User: How can a nanobody grip a helical surface where hydrophobic side chains lie among lysines, an arginine and a glutamate, without burying those charges unpaired? The target is small ribosomal subunit protein bS20 from Spirochaetota.

Target sequence: MPNNLNAAKRQRQNVSRRLRNRTVKSSCKTAIKAFEVALKDNNKEVAEEKFKLSVKMLDSAAGKGIFHKNTVARKKSRMSAALAGINA

Starting nanobody: QVQLVESGGGMVQPGGSLRLSCAASGFTFSDYFMSWVRRAPGKGPEWVSTIFTKGSLILYADSVKGRFTISRDNAKNTLYLQMNSLKPEDTALYYCARRDSAFLPADAADYWGQGTQVTVSS

This is the structural model for those sequences.
Amino acid sequence: MPNNLNAAKRQRQNVSRRLRNRTVKSSCKTAIKAFEVALKDNNKEVAEEKFKLSVKMLDSAAGKGIFHKNTVARKKSRMSAALAGINA
Amino acid sequence: QVQLVESGGGMVQPGGSLRLSCAASGFTFSDYFMSWVRRAPGKGPEWVSTIFTKGSLILYADSVKGRFTISRDNAKNTLYLQMNSLKPEDTALYYCARRDSAFLPADAADYWGQGTQVTVSS
């Protein structure tokens, strides 16, 4: 039946999409956590490096529709303010 | 049995000041980032400020910068918010919030107090 074949295809695509999204979210979390660690350690150079990485990953995730653009913008703004605090 | 109990709210005229406190118990206070969040009538929650575990780094919403000061006393398990130059738009229920990350949503449930009401009116 065509509906059964289409349903099976949609299920495979949903499973693959869920795994990709979870992997991307996990990668963003890892980068942001490394940024937090660098901030806690007052390590300006590493914090700047991890900030740039985090921004790149968050922007990519927003482009893939994994995060809403407004959520990404707020997070980047808060992270930027924190980086400015350590550099001041 | 995490508990967060806010206090120090009240009524004040525009330009006035209030100091909010949040007493924390049931967890190791110094291990967590702490935030103030407020909810104005008919509005959703608005993040106000976050302080890092040791108080070394502090973040403010643009709407409160220069007027509000967050602080913590890890020996007393207490979070504070000094609010100066209060405006009518600061009227809200203010919540103390526990976070395990400054920027990430908590994978464990965030805990909130019951809130303390701040009312700024003529």
């Amino acid at each position: 039946m065509p509906n059964n074949l289409n349903a099976a295809k949609r299920q495979r695509q949903n499973v693959s999409r869920r795994l990709r999204n979870r992997t991307v979210k996990s990668s963003c979390k890892t980068a942001i956590k490394a940024f937090e660690v660098a901030l806690k350690d007052n390590n300006k150079e590493v914090a700047e490096e991890k900030f740039k990485l985090s921004v790149k990953m968050l922007d990519s995730a927003a482009g893939k529709g994994i995060f809403h653009k407004n959520t990404v913008a707020r997070k980047k703004s808060r992270m930027s303010a924190a980086l400015a605090g350590i550099n001041a | 049995q995490v508990q967060l109990v806010e206090s120090g709210g009240g009524m004040v005229q525009p330009g006035g000041s209030l100091r909010l406190s949040c007493a924390a118990s049931g967890f190791t206070f110094s291990d967590y980032f702490m935030s103030w969040v407020r909810r104005a009538p008919g509005k959703g929650p608005e993040w106000v400020s976050t302080i890092f575990t040791k108080g070394s780094l502090i973040l403010y919403a643009d709407s409160v910068k220069g007027r509000f000061t967050i602080s913590r006393d890890n020996a007393k398990n207490t979070l504070y918010l000094q609010m100066n130059s209060l405006k009518p738009e600061d009227t809200a229920l203010y919540y103390c919030a526990r976070r395990d990350s400054a920027f990430l949503p908590a994978d464990a449930a965030d805990y909130w107090g019951q809130g303390t009401q701040v009312t700024v009116s003529s």

Expert: The structures and outcomes discussed here are all computed predictions, not measurements. Numbering runs sequentially along each chain, without an antibody scheme, and mutations are always in the binder.

Initially, the binder's CDR3 sets Phe103 against target Ile32, Phe35, Glu36, Leu39, Arg78, Met79 and Ala82. CDR1 and CDR2 cover neighbouring surface, and framework Trp47 rests on target Arg78.

User: What does p.Pro105Gly do in CDR3?

Expert: Predicted affinity decreases sharply. The proline only grazes target Lys75, yet with glycine the binder cannot be placed reliably. Proline restricts the backbone, so it may support this version of the loop. The starting design remains the current lead.

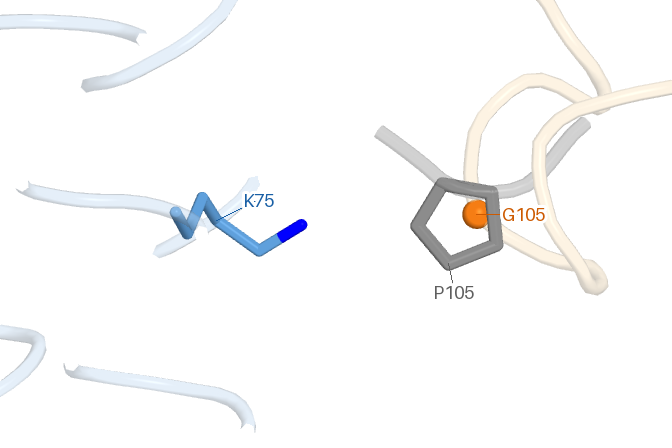
Overlaid on the earlier pose, p.Pro105Gly appears near target Lys75, with the old side chain gray, the new orange and target residues blue. Dashes in these pictures mark polar contacts in a single prediction; the text follows the consensus of the predictions, so the two can differ.

User: What about p.Phe33Val + p.Leu57Lys + p.Asp100Phe, one in each CDR?

Expert: This variant is predicted to bind far more weakly and is dropped. Binder Phe33 lies against target Lys40, binder Leu57 covers target Leu39 and Gly85, and binder Asp100 has a backbone hydrogen bond with target Lys33. The replacements yield no dependable complex. Putting charge on a nonpolar patch may hurt, but no mutation is isolated.

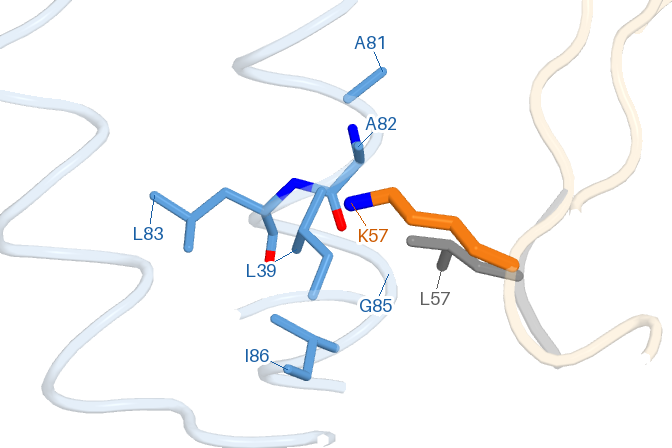
Here p.Leu57Lys is overlaid on the earlier pose beside target Leu39, Ala82, Gly85 and Ile86.

User: And p.Ala102Tyr in CDR3?

Expert: It is predicted to be severely damaging, so alanine stays. Alanine makes a backbone hydrogen bond to target Glu36, whereas tyrosine leaves the docking uncertain. There may be too little room for a ring.

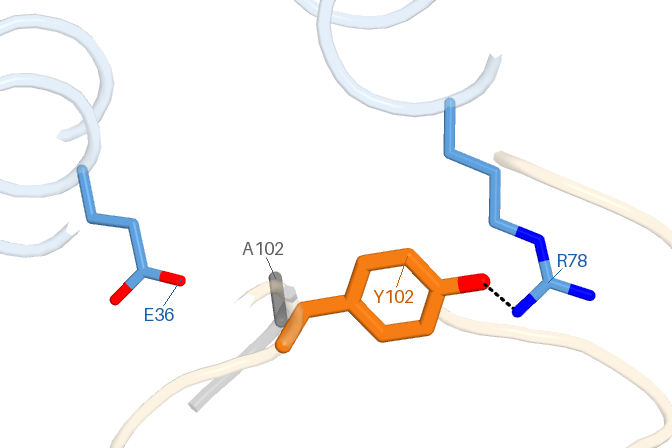
The view shows p.Ala102Tyr with target Glu36 and Arg78.

User: How does nearby p.Leu104Gly fare?

Expert: Predicted binding is stronger, making this the current lead. Leucine's packing against target Lys29 and Ile32 gives way to a backbone hydrogen bond to target Arg78. Binder Ser101 and Phe103 lose hydrogen bonds to target Glu36, and the phenylalanine leaves target Ile32. Removing leucine may let the loop settle well enough to outweigh those losses.

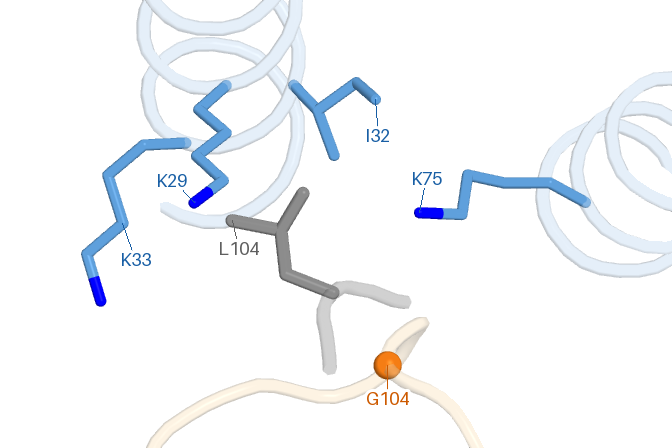
Target Lys29, Ile32, Lys33 and Lys75 are drawn around p.Leu104Gly.

User: What follows from p.Ala108Glu, also in CDR3?

Expert: Predicted affinity increases, and the glutamate is carried forward. Neither residue touches the target consistently, so contacts do not explain the gain. General attraction to this basic protein is one possibility.

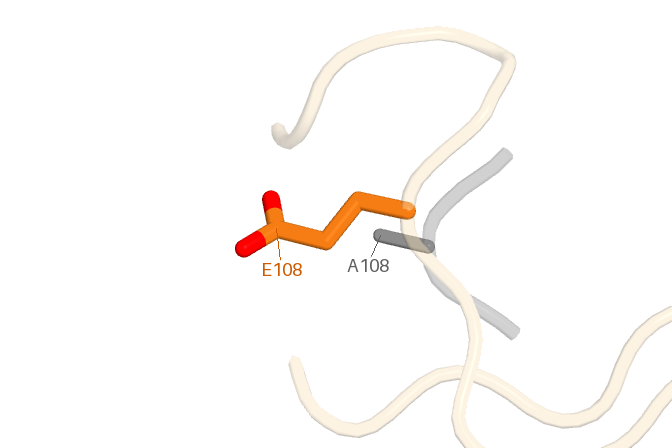
No target residue is close enough to be drawn with p.Ala108Glu.

User: What happens with p.Asp100Ser?

Expert: It is predicted to be tolerated, with little change, and the current lead stands. The backbone hydrogen bond to target Lys33 gives way to glancing contact with target Lys33 and Glu36, suggesting that this bond contributes little.

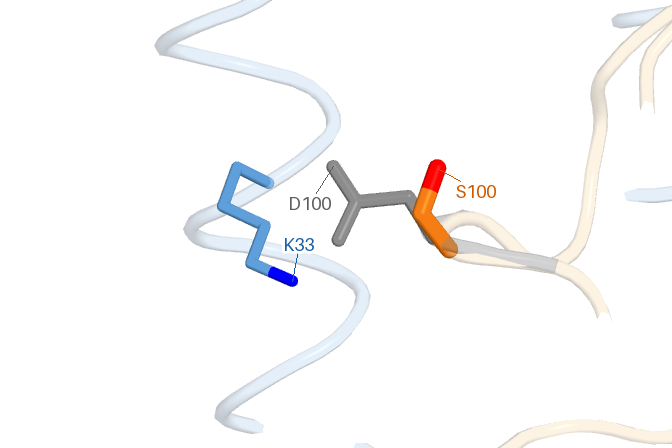
Target Lys33 is shown beside p.Asp100Ser.

User: And p.Phe52Trp + p.Leu59Tyr + p.Ala106Pro?

Expert: Predicted binding is much weaker, and none is kept. In CDR2, Phe52 contacts target Leu39, while binder Leu59 covers target Ala81 and Ala82. CDR3's Ala106 has no lasting contact. The variant has no trustworthy placement, perhaps because larger rings crowd the helices or proline distorts the loop.

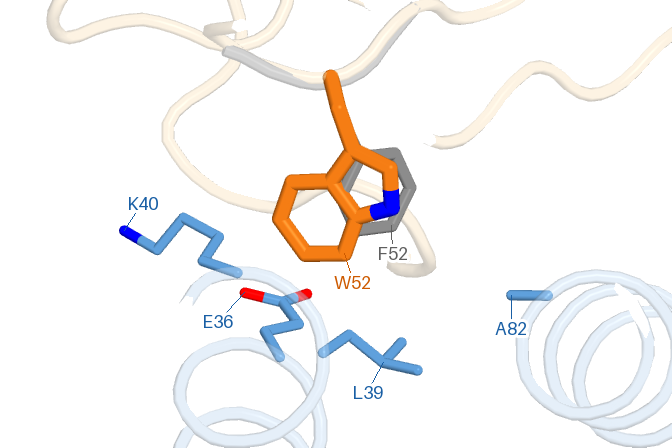
Laid onto the earlier pose, p.Phe52Trp appears with target Glu36, Leu39, Lys40 and Ala82.

User: What does p.Phe33Tyr do in CDR1?

Expert: Predicted affinity is essentially unchanged, so the current lead keeps phenylalanine. Both rings lie against target Glu36 and Lys40, and tyrosine adds a hydrogen bond to that glutamate. The bond may only repay the cost of taking the hydroxyl out of water.

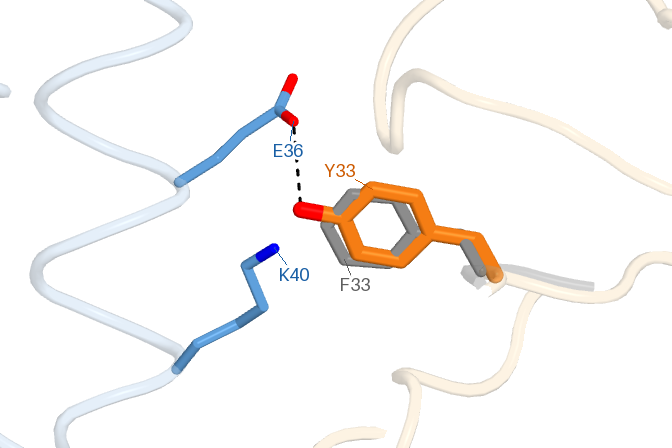
Target Glu36 and Lys40 accompany p.Phe33Tyr.

User: How does p.Pro105Gly behave in the current lead?

Expert: Here it is predicted to be tolerated, with no clear gain, and is not adopted. Proline has no persistent contact, glycine brushes target Arg78, and binder Asp100 gains a salt bridge with target Lys33. The loop now carries Gly104 and Glu108, which apparently make it less dependent on proline.

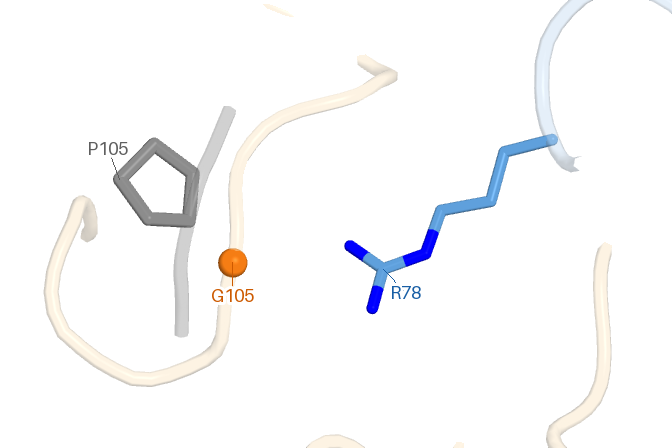
This view places p.Pro105Gly beside target Arg78.

User: What about p.Phe33Tyr + p.Asp100Glu + p.Pro105Gly?

Expert: The combination is predicted to be advantageous and becomes the current lead. The tyrosine keeps the ring's packing and hydrogen-bonds to target Glu36 and Lys40. The glutamate retains the backbone bond to target Lys33, and the glycine skims target Arg78.

Elsewhere, binder Glu108 gains a salt bridge with target Lys75. Binder Phe103 trades target Leu39 for Ile32, and the backbone bond to target Arg78 passes from binder Gly104 to Phe103. Better polar pairing may help, though no single mutation can be credited.

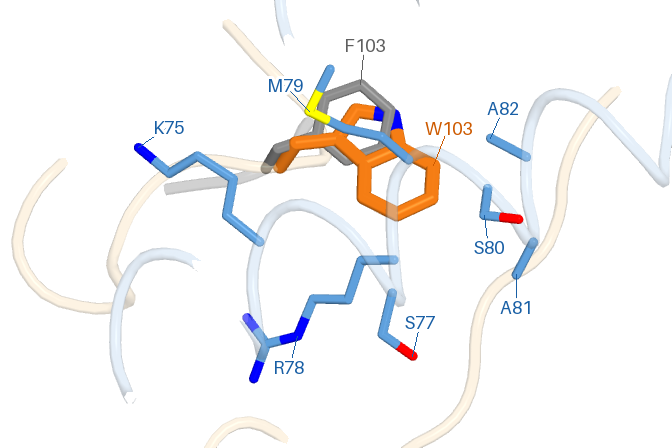
Both p.Phe33Tyr and p.Asp100Glu appear with target Lys33, Glu36 and Lys40.

User: And p.Ile58Thr in CDR2?

Expert: Predicted binding stays about level, leaving the current lead in place. Neither side chain steadily engages the target. Binder Gly104 regains its backbone bond to target Arg78 without evident benefit.

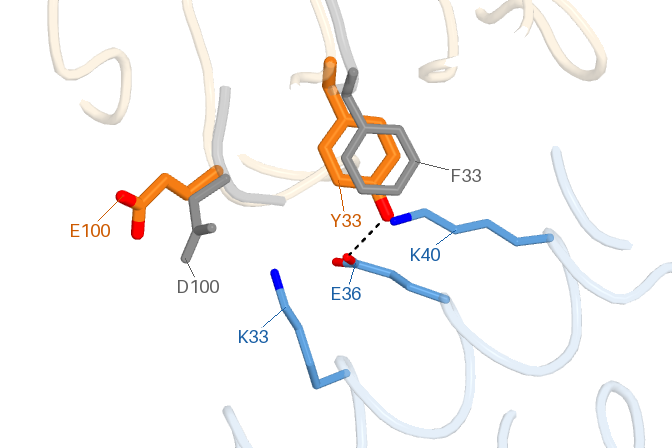
Here p.Ile58Thr is shown with no target residue near enough to draw.

User: What comes of p.Thr53Asp + p.Leu57Ile + p.Ile58Thr, all in CDR2?

Expert: This variant is predicted to bind more tightly and takes over as the current lead. Where binder Thr53 hardly reaches target Lys40, aspartate forms a salt bridge, and binder Phe52 now leans on that lysine too. Binder Ile57 keeps target Leu39 and exchanges target Gly85 for Ala82 and Ile86, while binder Thr58 makes no steady contact. Charge pairing and fuller hydrophobic packing are plausible contributors, but their shares are unknown.

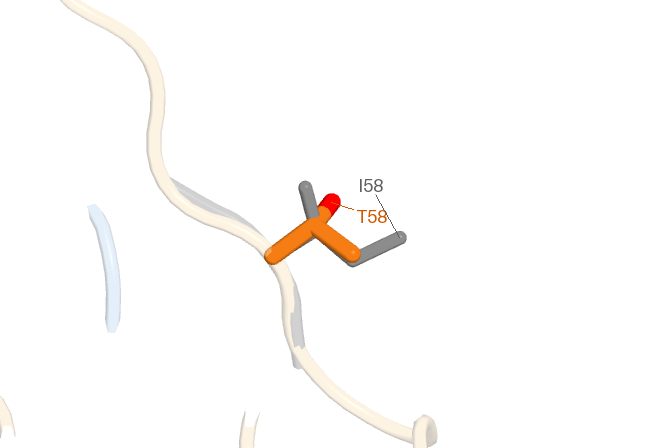
Target Leu39, Lys40, Ala82, Gly85 and Ile86 are drawn with p.Leu57Ile and p.Thr53Asp.

User: How does p.Gly104Asp compare?

Expert: Predicted affinity holds roughly steady, and glycine stays. Faint contact with target Lys75 and Arg78 becomes a salt bridge with that lysine, and binder Ser101 gains a hydrogen bond to target Glu36. However, binder Ile57 and Leu59 lose target Ala82 and Ala81 respectively, so the changes may cancel.

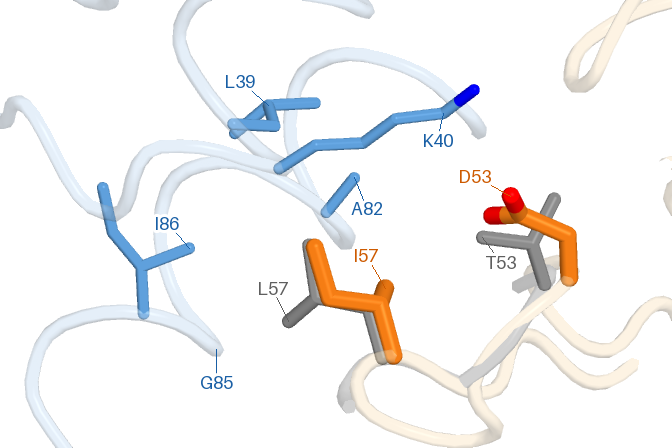
The close-up shows p.Gly104Asp with target Lys75 and Arg78.

User: What about p.Leu59Glu + p.Glu100Ser + p.Phe103Thr?

Expert: Predicted affinity decreases steeply.

User: Before that is explained, what about p.Phe103Trp, made on the earlier lead that carries only p.Leu104Gly + p.Ala108Glu?

Expert: That variant, which directly precedes p.Phe33Tyr + p.Asp100Glu + p.Pro105Gly, is predicted to be severely damaging and is not kept. There, binder Phe103 nestles among target Phe35, Glu36, Leu39, Lys75, Arg78, Met79 and Ala82. Tryptophan gives no reliable complex, perhaps because its larger ring does not fit.

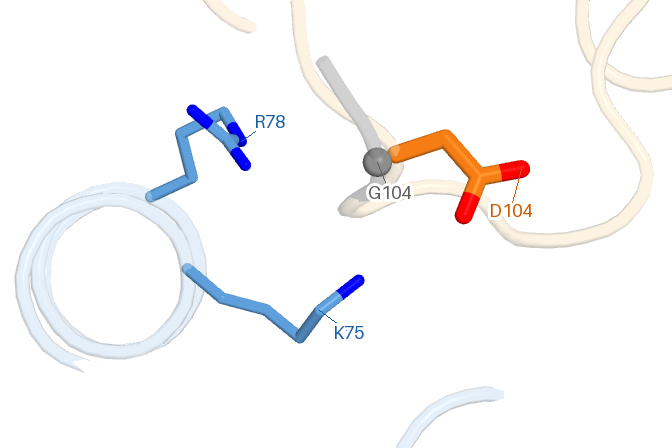
Target Lys75 and Arg78 are drawn with p.Gly104Asp.

User: And the contacts for p.Leu59Glu + p.Glu100Ser + p.Phe103Thr?

Expert: No convincing arrangement emerges, and the current lead stands. Threonine removes the ring lodged between the target helices, and glutamate replaces a leucine covering target Ala81 and Ala82. Binder Glu100 only grazes target Lys33 and Glu36, so lost hydrophobic packing seems the likelier cause.

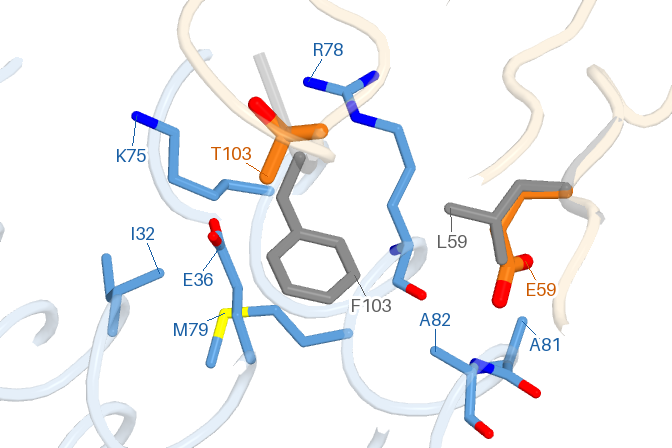
Overlaid on the earlier pose, p.Phe103Thr and p.Leu59Glu appear with target Ile32, Arg78, Met79, Ala81 and Ala82.

User: What does p.Ile57Thr + p.Ser101Lys + p.Ala102Lys do?

Expert: It is predicted to be highly damaging and is set aside. Binder Ile57 covers target Leu39, Ala82 and Ile86. Binder Ser101 brushes target Glu36, which binder Ala102 holds through packing and a backbone bond. The variant's placement is unresolved. Lysines may crowd the loop or repel the basic target, and threonine offers less nonpolar surface.

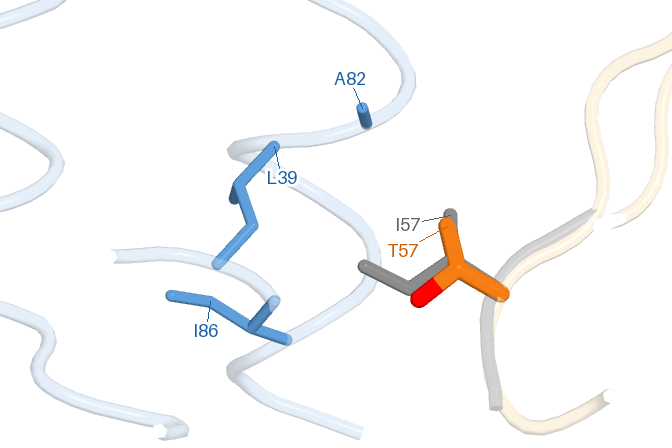
On the earlier pose, p.Ile57Thr is shown with target Leu39, Ala82 and Ile86.

User: And p.Tyr33Phe + p.Ile57Val + p.Leu59Asp?

Expert: Predicted binding is far weaker, so none is adopted. The phenylalanine still rests on target Glu36 but loses tyrosine's hydrogen bonds and its contact with target Lys40. The valine keeps target Leu39 but not Ala82 or Ile86. The aspartate swaps packing on target Ala81 and Ala82 for a salt bridge with target Arg78. That bridge and new CDR3 backbone bonds to the same arginine apparently cannot compensate.

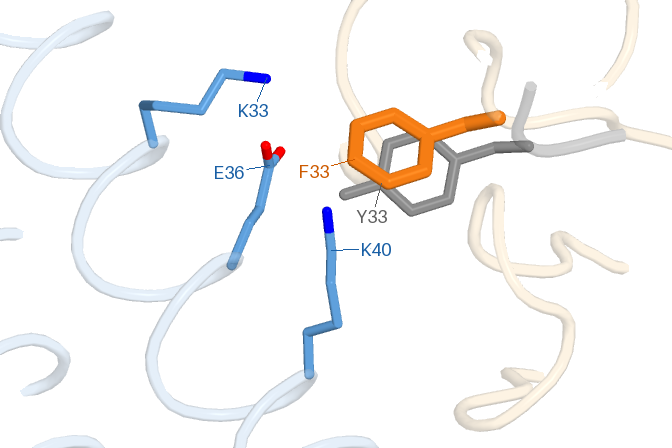
Target Lys33, Glu36 and Lys40 are shown around p.Tyr33Phe.

User: Which design comes out best overall?

Expert: The one carrying p.Phe33Tyr + p.Thr53Asp + p.Leu57Ile + p.Ile58Thr + p.Asp100Glu + p.Leu104Gly + p.Pro105Gly + p.Ala108Glu. It is predicted to bind far more tightly than the start, with a confidently modelled interface.

Final sequence: QVQLVESGGGMVQPGGSLRLSCAASGFTFSDYYMSWVRRAPGKGPEWVSTIFDKGSITLYADSVKGRFTISRDNAKNTLYLQMNSLKPEDTALYYCARRESAFGGADEADYWGQGTQVTVSS

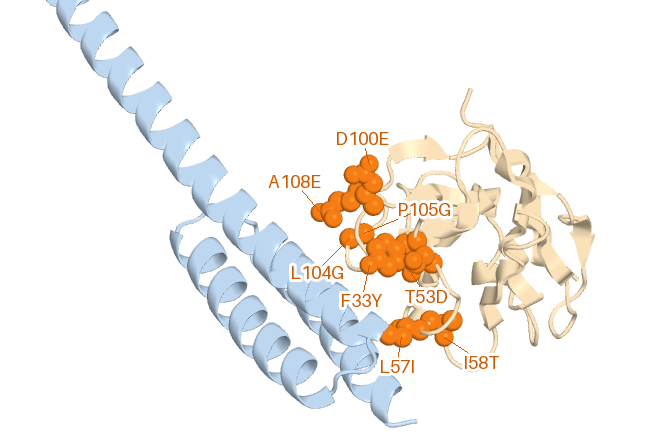
The whole complex shows the target in pale blue and the binder in pale orange, with side chains that differ from the start as orange spheres.

User: What does this target want from a binder?

Expert: The predictions favor a hydrophobic centre, with binder Phe103 between the helices and a small Ala102 against target Glu36. Aliphatic binder Ile57 and Leu59 cover target Leu39, Ala81, Ala82 and Ile86, supported by the binder's aromatic Trp47 and Phe52.

At the edges they favor polar partners: binder Tyr33 for target Glu36 and Lys40, binder Asp53 for target Lys40, and binder Glu108 for target Lys75. At binder position 104, glycine is preferred to leucine, and aspartate does about as well as glycine.

They disfavor tyrosine at binder position 102, tryptophan at 103, and glycine at 105 in the starting loop. Polar or charged residues at binder positions 57 and 59 also look best avoided, although that evidence comes only from combined mutations.